The binder covered a patch of prostaglandin E synthase 3 made of a β-strand near the N-terminus, the charged turn that follows it, and a long loop running alongside. Exposed backbone and aromatic side chains lay at the centre of this surface, with the acidic C-terminal tail to one side.

Target sequence: MQPASAKWYDRRDYVFIEFCVEDSKDVNVNFEKSKLTFSCLGGSDNFKHLNEIDLFHCIDPNDSKHKRTDRSILCCLRKGESGQSWPRLTKERAKDSQDSDDEKMPDLE

Starting nanobody: QVQLVETGGGLVQPGGSLRLSCAASGFTFSNYGMGWARQVPGKGLEWVSYIYDEGEPAHQSSVKGRFTISRDNAKSTVYLQMNSLKPEDTAVYYCARDRGGWYDLSGDSKFAYWGQGTQVTVSS

Backbone model:
Amino acid sequence: MQPASAKWYDRRDYVFIEFCVEDSKDVNVNFEKSKLTFSCLGGSDNFKHLNEIDLFHCIDPNDSKHKRTDRSILCCLRKGESGQSWPRLTKERAKDSQDSDDEKMPDLE
Amino acid sequence: QVQLVETGGGLVQPGGSLRLSCAASGFTFSNYGMGWARQVPGKGLEWVSYIYDEGEPAHQSSVKGRFTISRDNAKSTVYLQMNSLKPEDTAVYYCARDRGGWYDLSGDSKFAYWGQGTQVTVSS
């Protein structure tokens, strides 16, 4: 399994995540207070995708939902505390994104 | 030609107040969220306050109730009112613009453009 490509958006009351998997099957999205687990079969060869995301802040799993389309899976995460800005999606910075020594801007905590 | 210019830093005693301003140019100010981050000596850069393009504020828990972010779209300016200042608030404060649109899941910050920073020192 490999993680699907995704993008996200921060709003006052919600965080949105779009998993960029076309023609997905067997989509499963598990919302937990501090974690989101996404899995599906995608592509023409039913390649398996798994994303396990430790979230930067807490959400309300019971008010969080997802929608599958032929192009993607859109997740709407209800923030556990409105008015908390999320400077990034994940608790920890992705270490794979640190390929260059020339990056000078520190990540936000 | 995005430019962000912070002003209003300085030396202040504990318990005092300071107001930071950030004058923005080179983009349609009202379309973007804006924020303040700070570099505390010996620590990484940390988020302080954020204000959405719609004007709703957000604050890190350590400054909530003491700091208030606001914006004036007519003047293309974002403000940070800092009250009840403590020595641990000593830092270089940076104004930042949200990069807009959707963010990549690389763990990168949602901010794209930064000012030069203004020093705030809280000391007797």
């Amino acid at each position: 399994m490999q993680p699907a490509s995704a993008k996200w958006y921060d709003r006052r009351d919600y965080v949105f995540i779009e998993f960029c998997v076309e023609d997905s099957k067997d989509v499963n999205v598990n919302f937990e207070k501090s974690k989101l687990t996404f899995s599906c079969l995608g592509g023409s060869d039913n390649f398996k995708h798994l994303n396990e995301i430790d979230l930067f802040h807490c959400i309300d799993p019971n008010d969080s939902k997802h929608k599958r389309t032929d192009r993607s899976i859109l997740c709407c995460l209800r923030k556990g505390e409105s008015g908390q800005s999320w400077p990034r999606l994940t608790k920890e910075r992705a270490k794979d994104s640190q390929d260059s020594d020339d990056e000078k801007m520190p990540d936000l905590e | 030609q995005v430019q962000l210019v912070e002003t209003g830093g300085g030396l202040v005693q504990p318990g005092g107040s300071l107001r930071l301003s950030c004058a923005a140019s080179g983009f349609t100010f009202s379309n973007y969220g804006m924020g303040w981050a700070r570099q505390v000596p010996g620590k990484g850069l940390e988020w302080v306050s954020y204000i959405y393009d719609e004007g709703e504020p957000a604050h890190q828990s350590s400054v909530k109730g003491r700091f208030t972010i606001s914006r004036d779209n007519a003047k293309s300016t974002v403000y940070l009112q800092m009250n009840s200042l403590k020595p641990e608030d000593t830092a270089v404060y940076y104004c930042a613009r949200d990069r807009g649109g959707w963010y990549d899941l690389s763990g990168d910050s949602k901010f794209a453009y930064w000012g030069q920073g203004t020093q705030v020192t809280v000391s007797s």

Residues are numbered sequentially along each chain, not by an antibody scheme. In the starting design, Y103 and L105 of the binder's CDR3 loop formed backbone hydrogen bonds with target W8 and A6. Binder W102 lay against that strand and target F16, while binder K110 paired with target D10. CDR2 met the turn at target D10, R11 and R12, and framework residue L45 rested on the tail.

Structures and binding changes alike came from a computer model's assessment of each variant, not from measurement. Each trial began from the best design so far.

## Trial 1: G107E

The CDR3 mutation G107E was predicted to be beneficial and was carried forward. The glycine had only grazed target R88, and the glutamate found no lasting partner. Elsewhere, binder K110 gained a hydrogen bond to the backbone of target W86, and binder W114 settled against target L108. Replacing a flexible glycine may have steadied the loop, since no contact of the new side chain explained the gain.

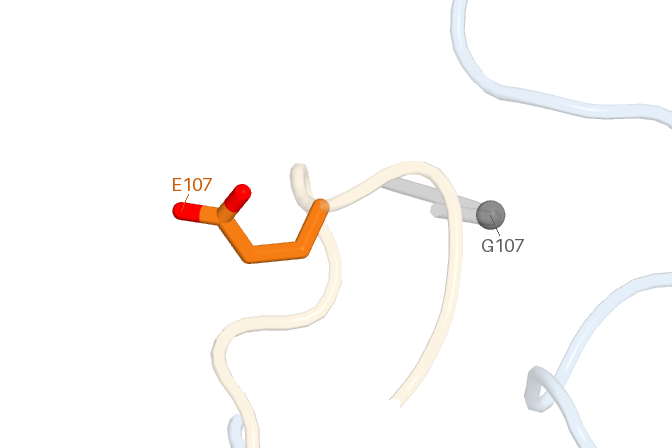
G107E, with the old binder laid onto the new pose, the old side chain gray and the new one orange; target residues, blue in the close-ups, are too distant to appear here. These views use one predicted model apiece and draw its polar contacts as dashes; the text follows the consensus of the predictions, so the two can differ.

## Trial 2: Y52F/P57A/W102Y/K110A

Predicted affinity was much lower with Y52F/P57A/W102Y/K110A, and the set was dropped. Binder Y52 lost the hydroxyl suited to hydrogen bonding with target D10 and K79, W102 became a smaller ring, and K110 lost the charge that paired with target D10. Binder P57 had been peripheral. The variant could not be placed reliably on the target, and the loss could not be assigned to any one mutation.

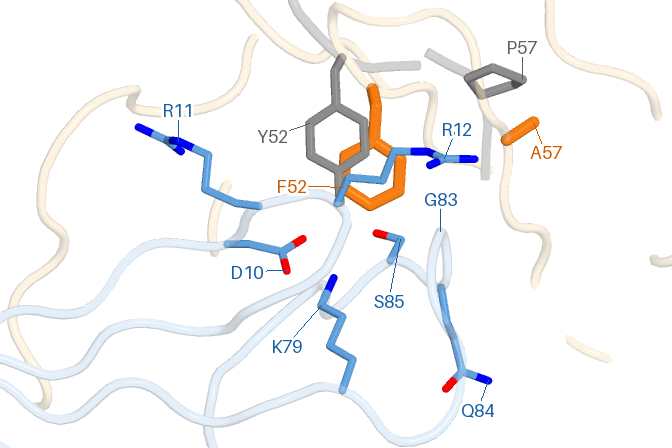
Y52F and P57A with target D10, R11, R12, K79, G83, Q84 and S85.

## Trial 3: K110G

K110G was predicted to be severely damaging, so the lysine stayed. It had lain against target W8, W86 and P87, formed a salt bridge with D10, and hydrogen-bonded to S85 and the backbones of W86 and P87. Its long, positively tipped side chain thus spanned the target's strand and the neighbouring loop. Glycine offers neither reach nor charge, which probably explains why no dependable complex emerged.

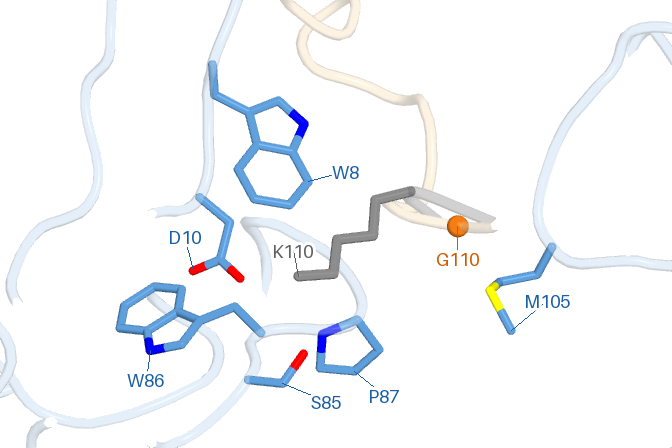
K110G with target W8, D10, S85, W86, P87 and M105.

## Trial 4: S106N

S106N, in CDR3, was predicted to be neutral and was not adopted. Serine and asparagine both merely brushed target A94, and the loss of packing between binder F111 and target P87 carried no evident cost. The position appeared to lie at the rim, where either small polar side chain would serve.

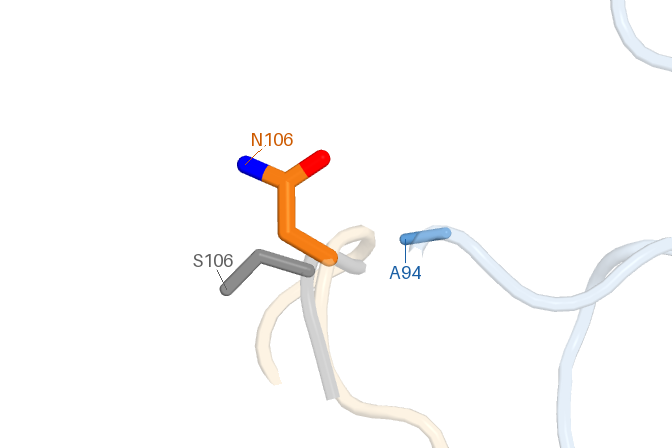
S106N beside target A94.

## Trial 5: A58G/H59Y/D104E/K110L

The combination A58G/H59Y/D104E/K110L was predicted to be strongly deleterious and was discarded. Binder A58 had rested on target G83 and S85, whereas binder H59 and D104 had made only glancing contacts. The variant's binding geometry was uncertain. Given trial 3, losing the lysine was the likeliest cause, although this trial could not separate the mutations.

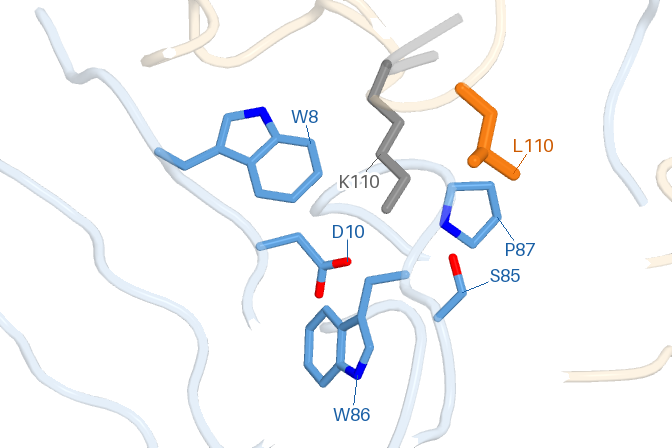
K110L, from the combined variant, with target W8, D10, S85, W86 and P87.

## Trial 6: K110L

On its own, K110L lowered predicted affinity sharply and was not kept. Again the binder had no well-defined position. Leucine retains hydrocarbon bulk, but it is shorter and branched, and its side chain cannot bond with target D10 or S85. Bulk alone therefore seemed insufficient here. This mutation could account for the result of trial 5, though it did not show the others to be harmless.

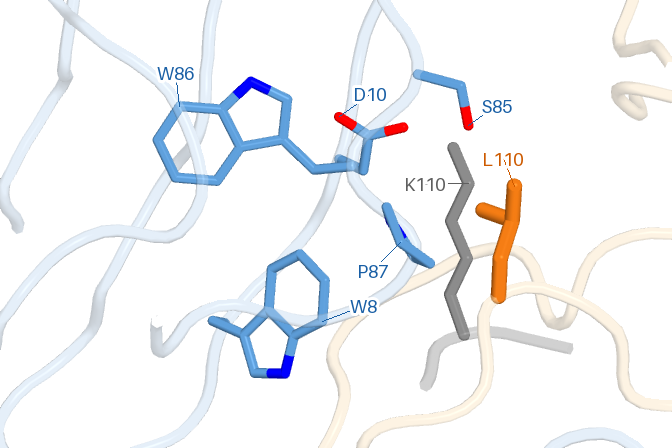
K110L alone, with target W8, D10, S85, W86 and P87.

## Trial 7: Y103F

Y103F was predicted to be highly damaging, and the tyrosine was retained. Phenylalanine preserved both the backbone hydrogen bond to target W8 and the packing against W8 and Y9, so the contacts did not explain the loss. The residues differ only by a hydroxyl, which may suit the polar surroundings near target D10, but no hydrogen bond from it was seen.

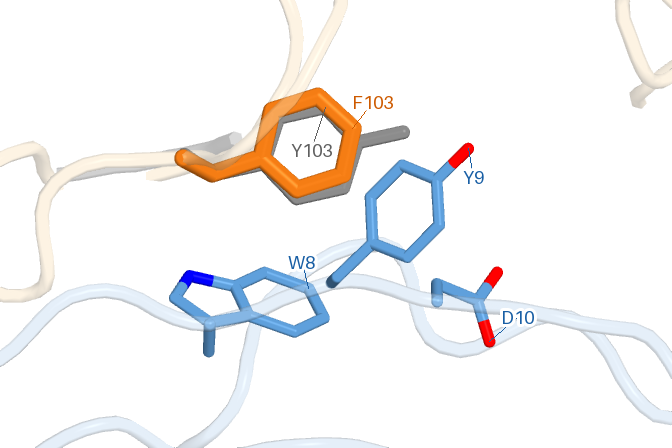
Y103F against target W8, Y9 and D10.

## Trial 8: D108L

With D108L in CDR3, predicted affinity was far lower, and the mutation was rejected. The aspartate had sat near target D107, so removing its charge might have been expected to relieve repulsion. Instead, the model found no convincing arrangement of the complex. The aspartate may have supported the loop's shape or favored a solvent-exposed position; its contacts gave no answer.

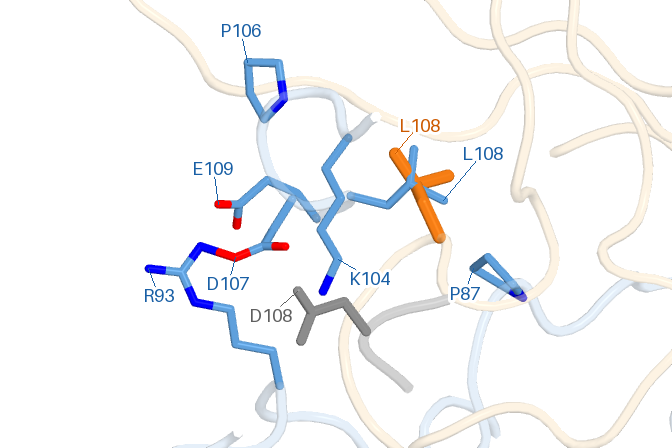
D108L, laid onto the earlier design's pose, with target P87, R93, K104 and P106 through E109.

## Trial 9: W102F

W102F was predicted to be strongly deleterious and was set aside. The tryptophan had spread across target K7, W8, Y9, F16 and L74, whereas the phenylalanine variant had no trustworthy placement. A phenyl ring is aromatic too, but it probably covered too little of this broad, largely nonpolar patch to replace an indole.

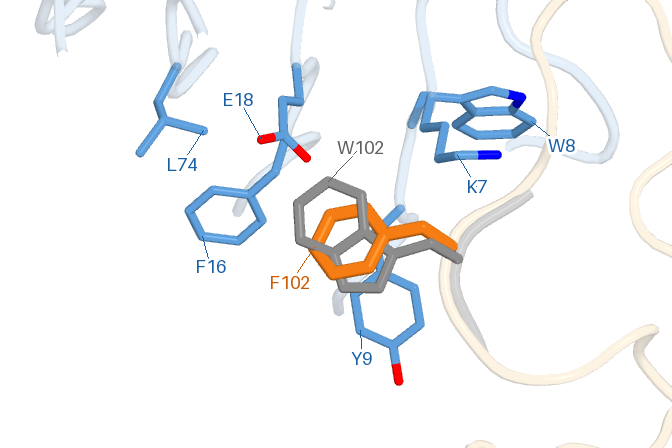
W102F among target K7, W8, Y9, F16, E18 and L74.

## Trial 10: Y50T/A58G/S106N/S109D

Y50T/A58G/S106N/S109D was predicted to be advantageous and became the best design so far. In CDR2, T50 hydrogen-bonded to target S85, where the tyrosine had only packed, and G58 gave up most of the alanine's contact. In CDR3, N106 stayed marginal, while D109 replaced a scarcely engaged serine and formed a salt bridge with target R93, despite the nearby negative charge of target D107.

The surrounding interface also shifted. Binder H59 gained a backbone hydrogen bond with target G83, and binder Y103 and K110 closed onto target D10. Binder W47 left target P87, and K110 lost its packing on target W8 and its hydrogen bond to S85. The new polar pairings plausibly helped, but this trial isolated none of them.

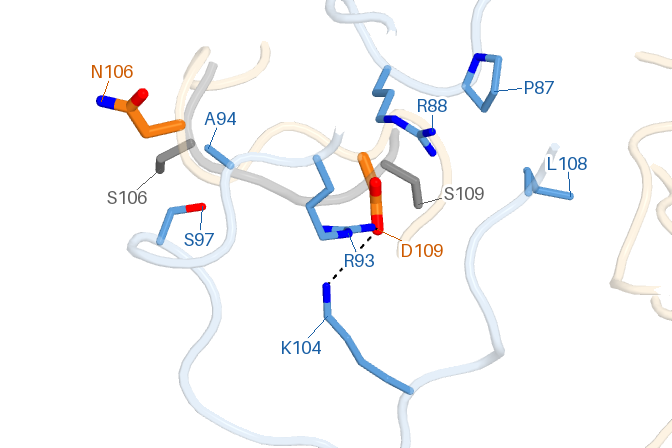
S109D and S106N with target P87, R88, R93, A94, S97, K104 and L108.

## Trial 11: D109S

The reversion D109S was predicted to be very damaging, so the aspartate remained. Serine lay against target L108, and binder K110 recovered its hydrogen bond to target S85, but the salt bridge to target R93 was gone. This isolated D109 as important in the new background and suggested that attraction to the arginine outweighed repulsion from target D107.

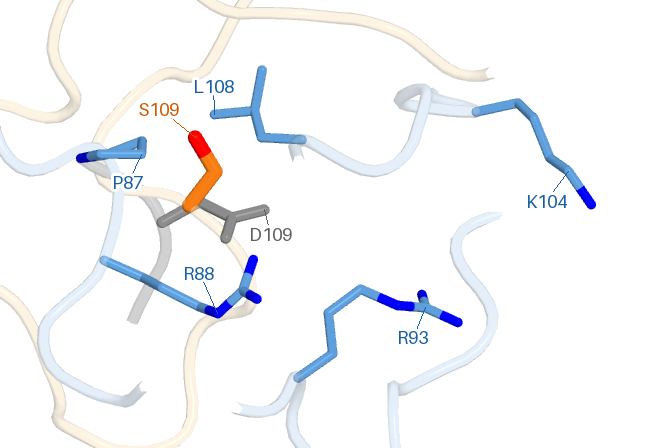
D109S with target P87, R88, R93, K104 and L108.

## Trial 12: L105I

Predicted affinity was lower with L105I, and leucine was kept. Isoleucine maintained the backbone hydrogen bond to target A6 and the packing on A6 and L89, and it also reached target I53. However, binder W102 lost contact with target I17. Branching closer to the backbone may have nudged this stretch of CDR3, trading a local contact for a poorer fit nearby.

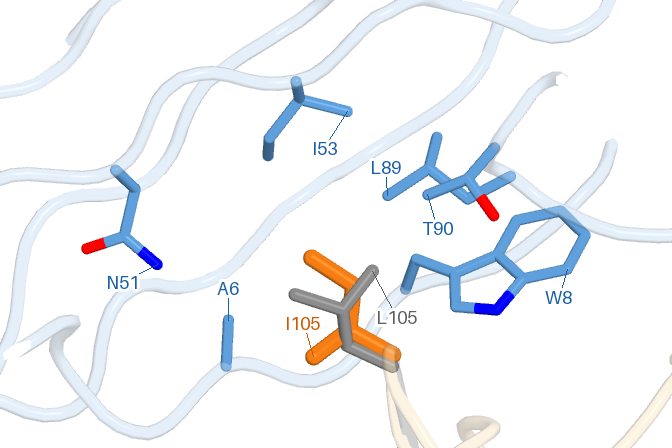
L105I among target A6, W8, N51, I53, L89 and T90.

## Trial 13: Y52R

Y52R, in CDR2, was predicted to be severely deleterious and was dropped. The tyrosine had lain along target D10, R11 and R12, hydrogen-bonding to D10 and the backbone of R11. The arginine variant yielded no reliable complex. It probably suffered from losing the ring, and perhaps also from bringing positive charge toward the target's arginines.

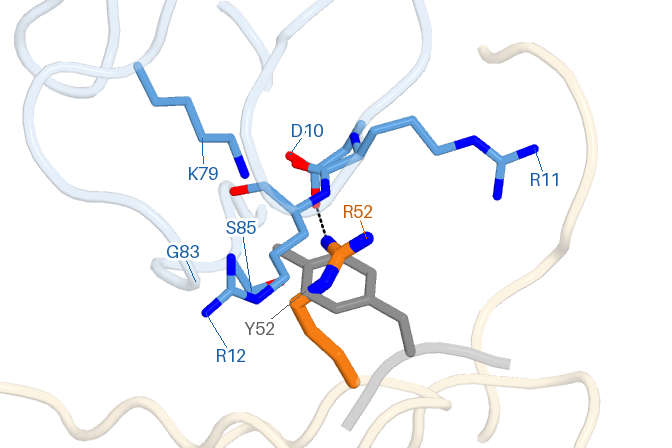
Y52R with target D10, R11, R12, K79, G83 and S85.

## Trial 14: Y52A

Y52A also gave much lower predicted affinity and was not retained. Its placement was too uncertain to read contacts from, but a methyl group could hardly cover the target's turn or bond to D10. Because alanine adds no charge, losing the tyrosine side chain appeared sufficient for a large penalty.

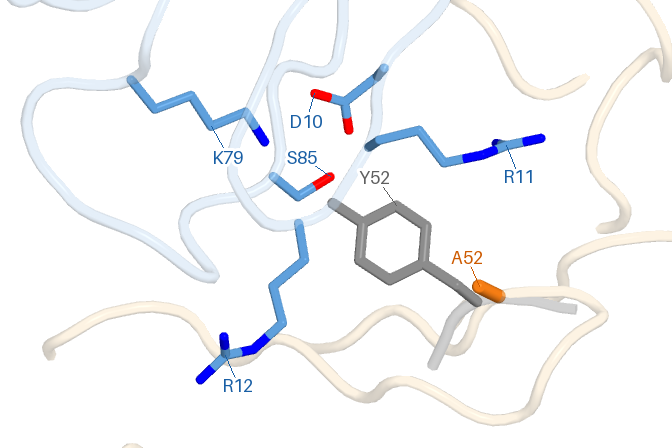
Y52A with target D10, R11, R12, K79 and S85.

## Trial 15: P57D

The CDR2 mutation P57D was predicted to be beneficial and joined the best design so far. Both residues hydrogen-bonded to target R12 through their backbone, and the only added contact lay elsewhere, between binder W102 and target E18. The local contacts therefore left the gain unexplained. A negative charge may have complemented the basic turn at a distance, or removing proline may have relaxed the loop.

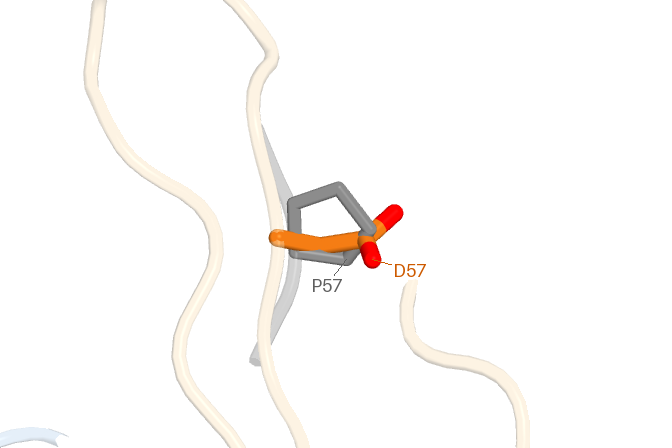
P57D, with no target residue near enough to be drawn.

## Trial 16: D109S

Repeated in the design carrying D57, D109S was again predicted to be strongly damaging and was rejected. Serine only skimmed target P87 and L108, the salt bridge to target R93 disappeared, and binder Y52 lost a hydrogen bond to target S85. A large penalty in both backgrounds strengthened the case for this charge pair.

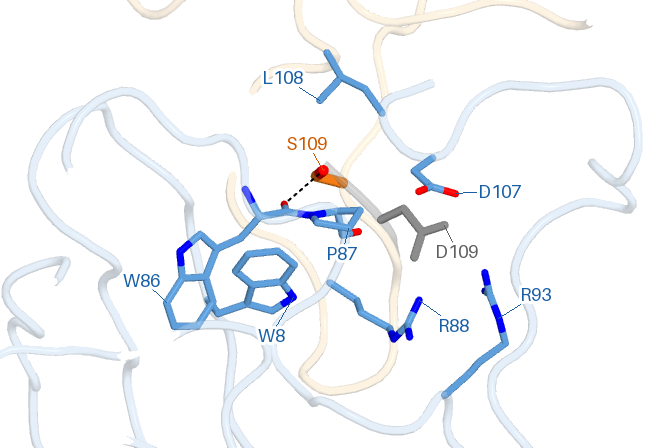
D109S with target W8, W86, P87, R88, R93, D107 and L108.

## Trial 17: K110S

Predicted affinity fell steeply with K110S, and the lysine stayed. It had packed against target D10, S85 and P87, with a salt bridge to D10 and a backbone hydrogen bond to P87. Serine held no persistent contact, and binder Y52 lost its bond to target S85. A short polar residue thus seemed no substitute for a long cationic one.

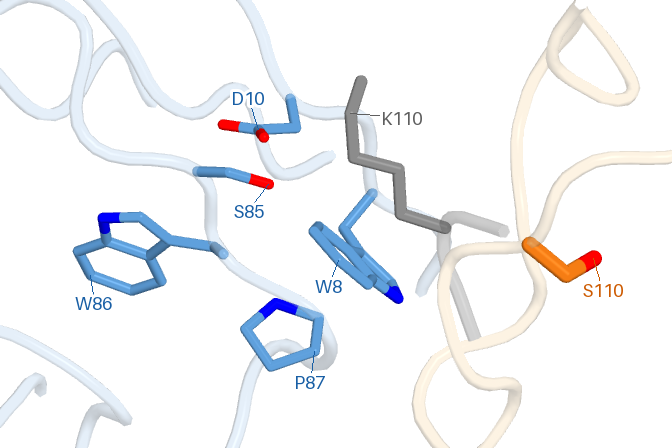
K110S with target W8, D10, S85, W86 and P87.

## Trial 18: Y52E

Y52E was predicted to be highly deleterious and was discarded. In this background the tyrosine had hydrogen-bonded to target D10 and S85 while covering the turn. Glutamate might have attracted target R11 and R12, but no credible binding mode was found. The missing ring was again a likely cause, possibly compounded by repulsion from target D10.

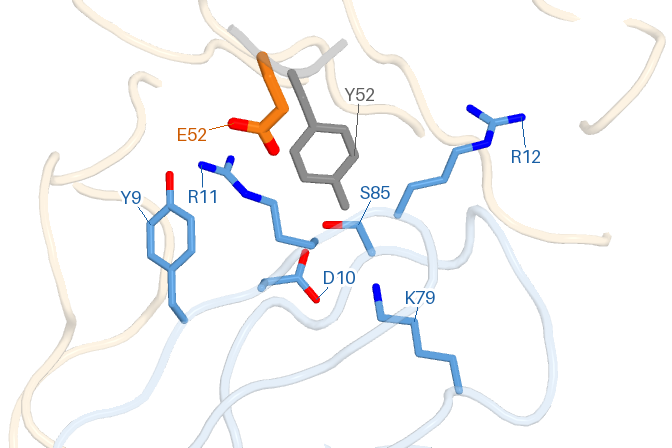
Y52E with target Y9, D10, R11, R12, K79 and S85.

## Trial 19: Y52F

Y52F was predicted to be damaging, though less so than the other single mutations at this position, and tyrosine was kept. Phenylalanine still lay against target R11 and R12 but lost the packing on D10 and the hydrogen bonds to D10 and S85. The series suggested that the ring provided the basic fit and the hydroxyl added polar recognition.

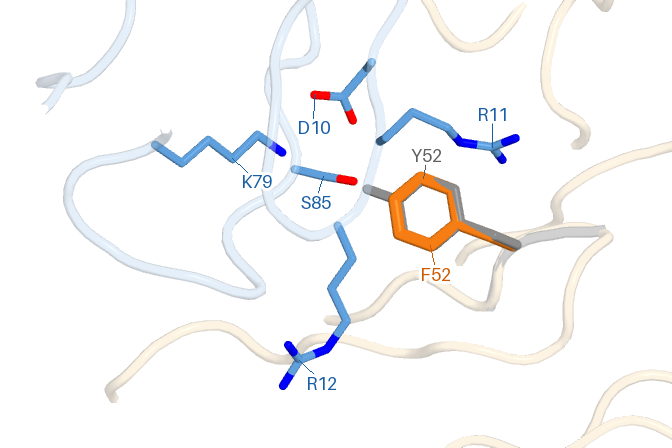
Y52F with target D10, R11, R12, K79 and S85.

## The resulting design and the target's preferences

The best design overall came from trial 15 and carried Y50T/P57D/A58G/S106N/G107E/S109D. Its predicted affinity was much higher than that of the start, and its interface was modelled with confidence.

Final nanobody: QVQLVETGGGLVQPGGSLRLSCAASGFTFSNYGMGWARQVPGKGLEWVSTIYDEGEDGHQSSVKGRFTISRDNAKSTVYLQMNSLKPEDTAVYYCARDRGGWYDLNEDDKFAYWGQGTQVTVSS

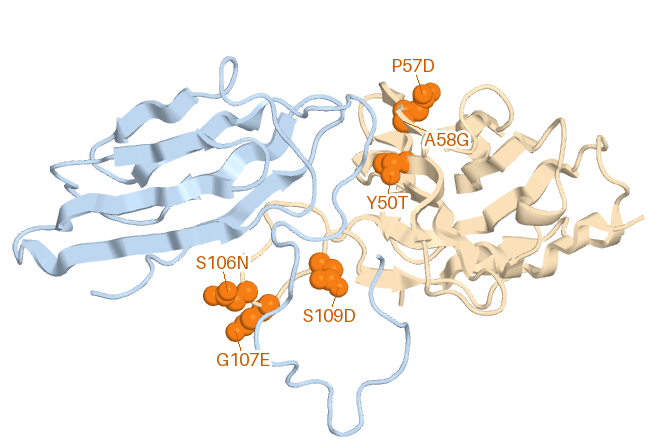
The whole final complex, with the target pale blue, the binder pale orange and the side chains that differ from the start shown as orange spheres.

The predictions favored a CDR3 that paired its backbone with target A6 and W8 and presented closely fitting side chains: tryptophan at binder position 102 for the patch around target Y9 and F16, tyrosine at 103 along the strand, and leucine at 105 against target A6 and L89. They also favored complementary charges, with binder K110 reaching target D10 and binder D109 meeting target R93.

In CDR2, the preferred residue at 52 was tyrosine, with its ring on the turn and its hydroxyl available to target D10 and S85. Binder E107 and D57 were each predicted to help without a clear side-chain partner, whereas T50 and G58 were never tested alone and N106 was neutral by itself. Binder L45, Y94, F111 and W114 supplied a hydrophobic face for target M105, P106 and L108, though no trial probed it.

The predictions argued against shortening or neutralizing binder K110, removing the charge at 109, putting leucine at 108, or giving up the ring at 52. Even the conservative mutations W102F, Y103F, L105I and Y52F lowered predicted affinity, so at the centre of this interface the target appeared to want a particular size, shape and polarity from each side chain.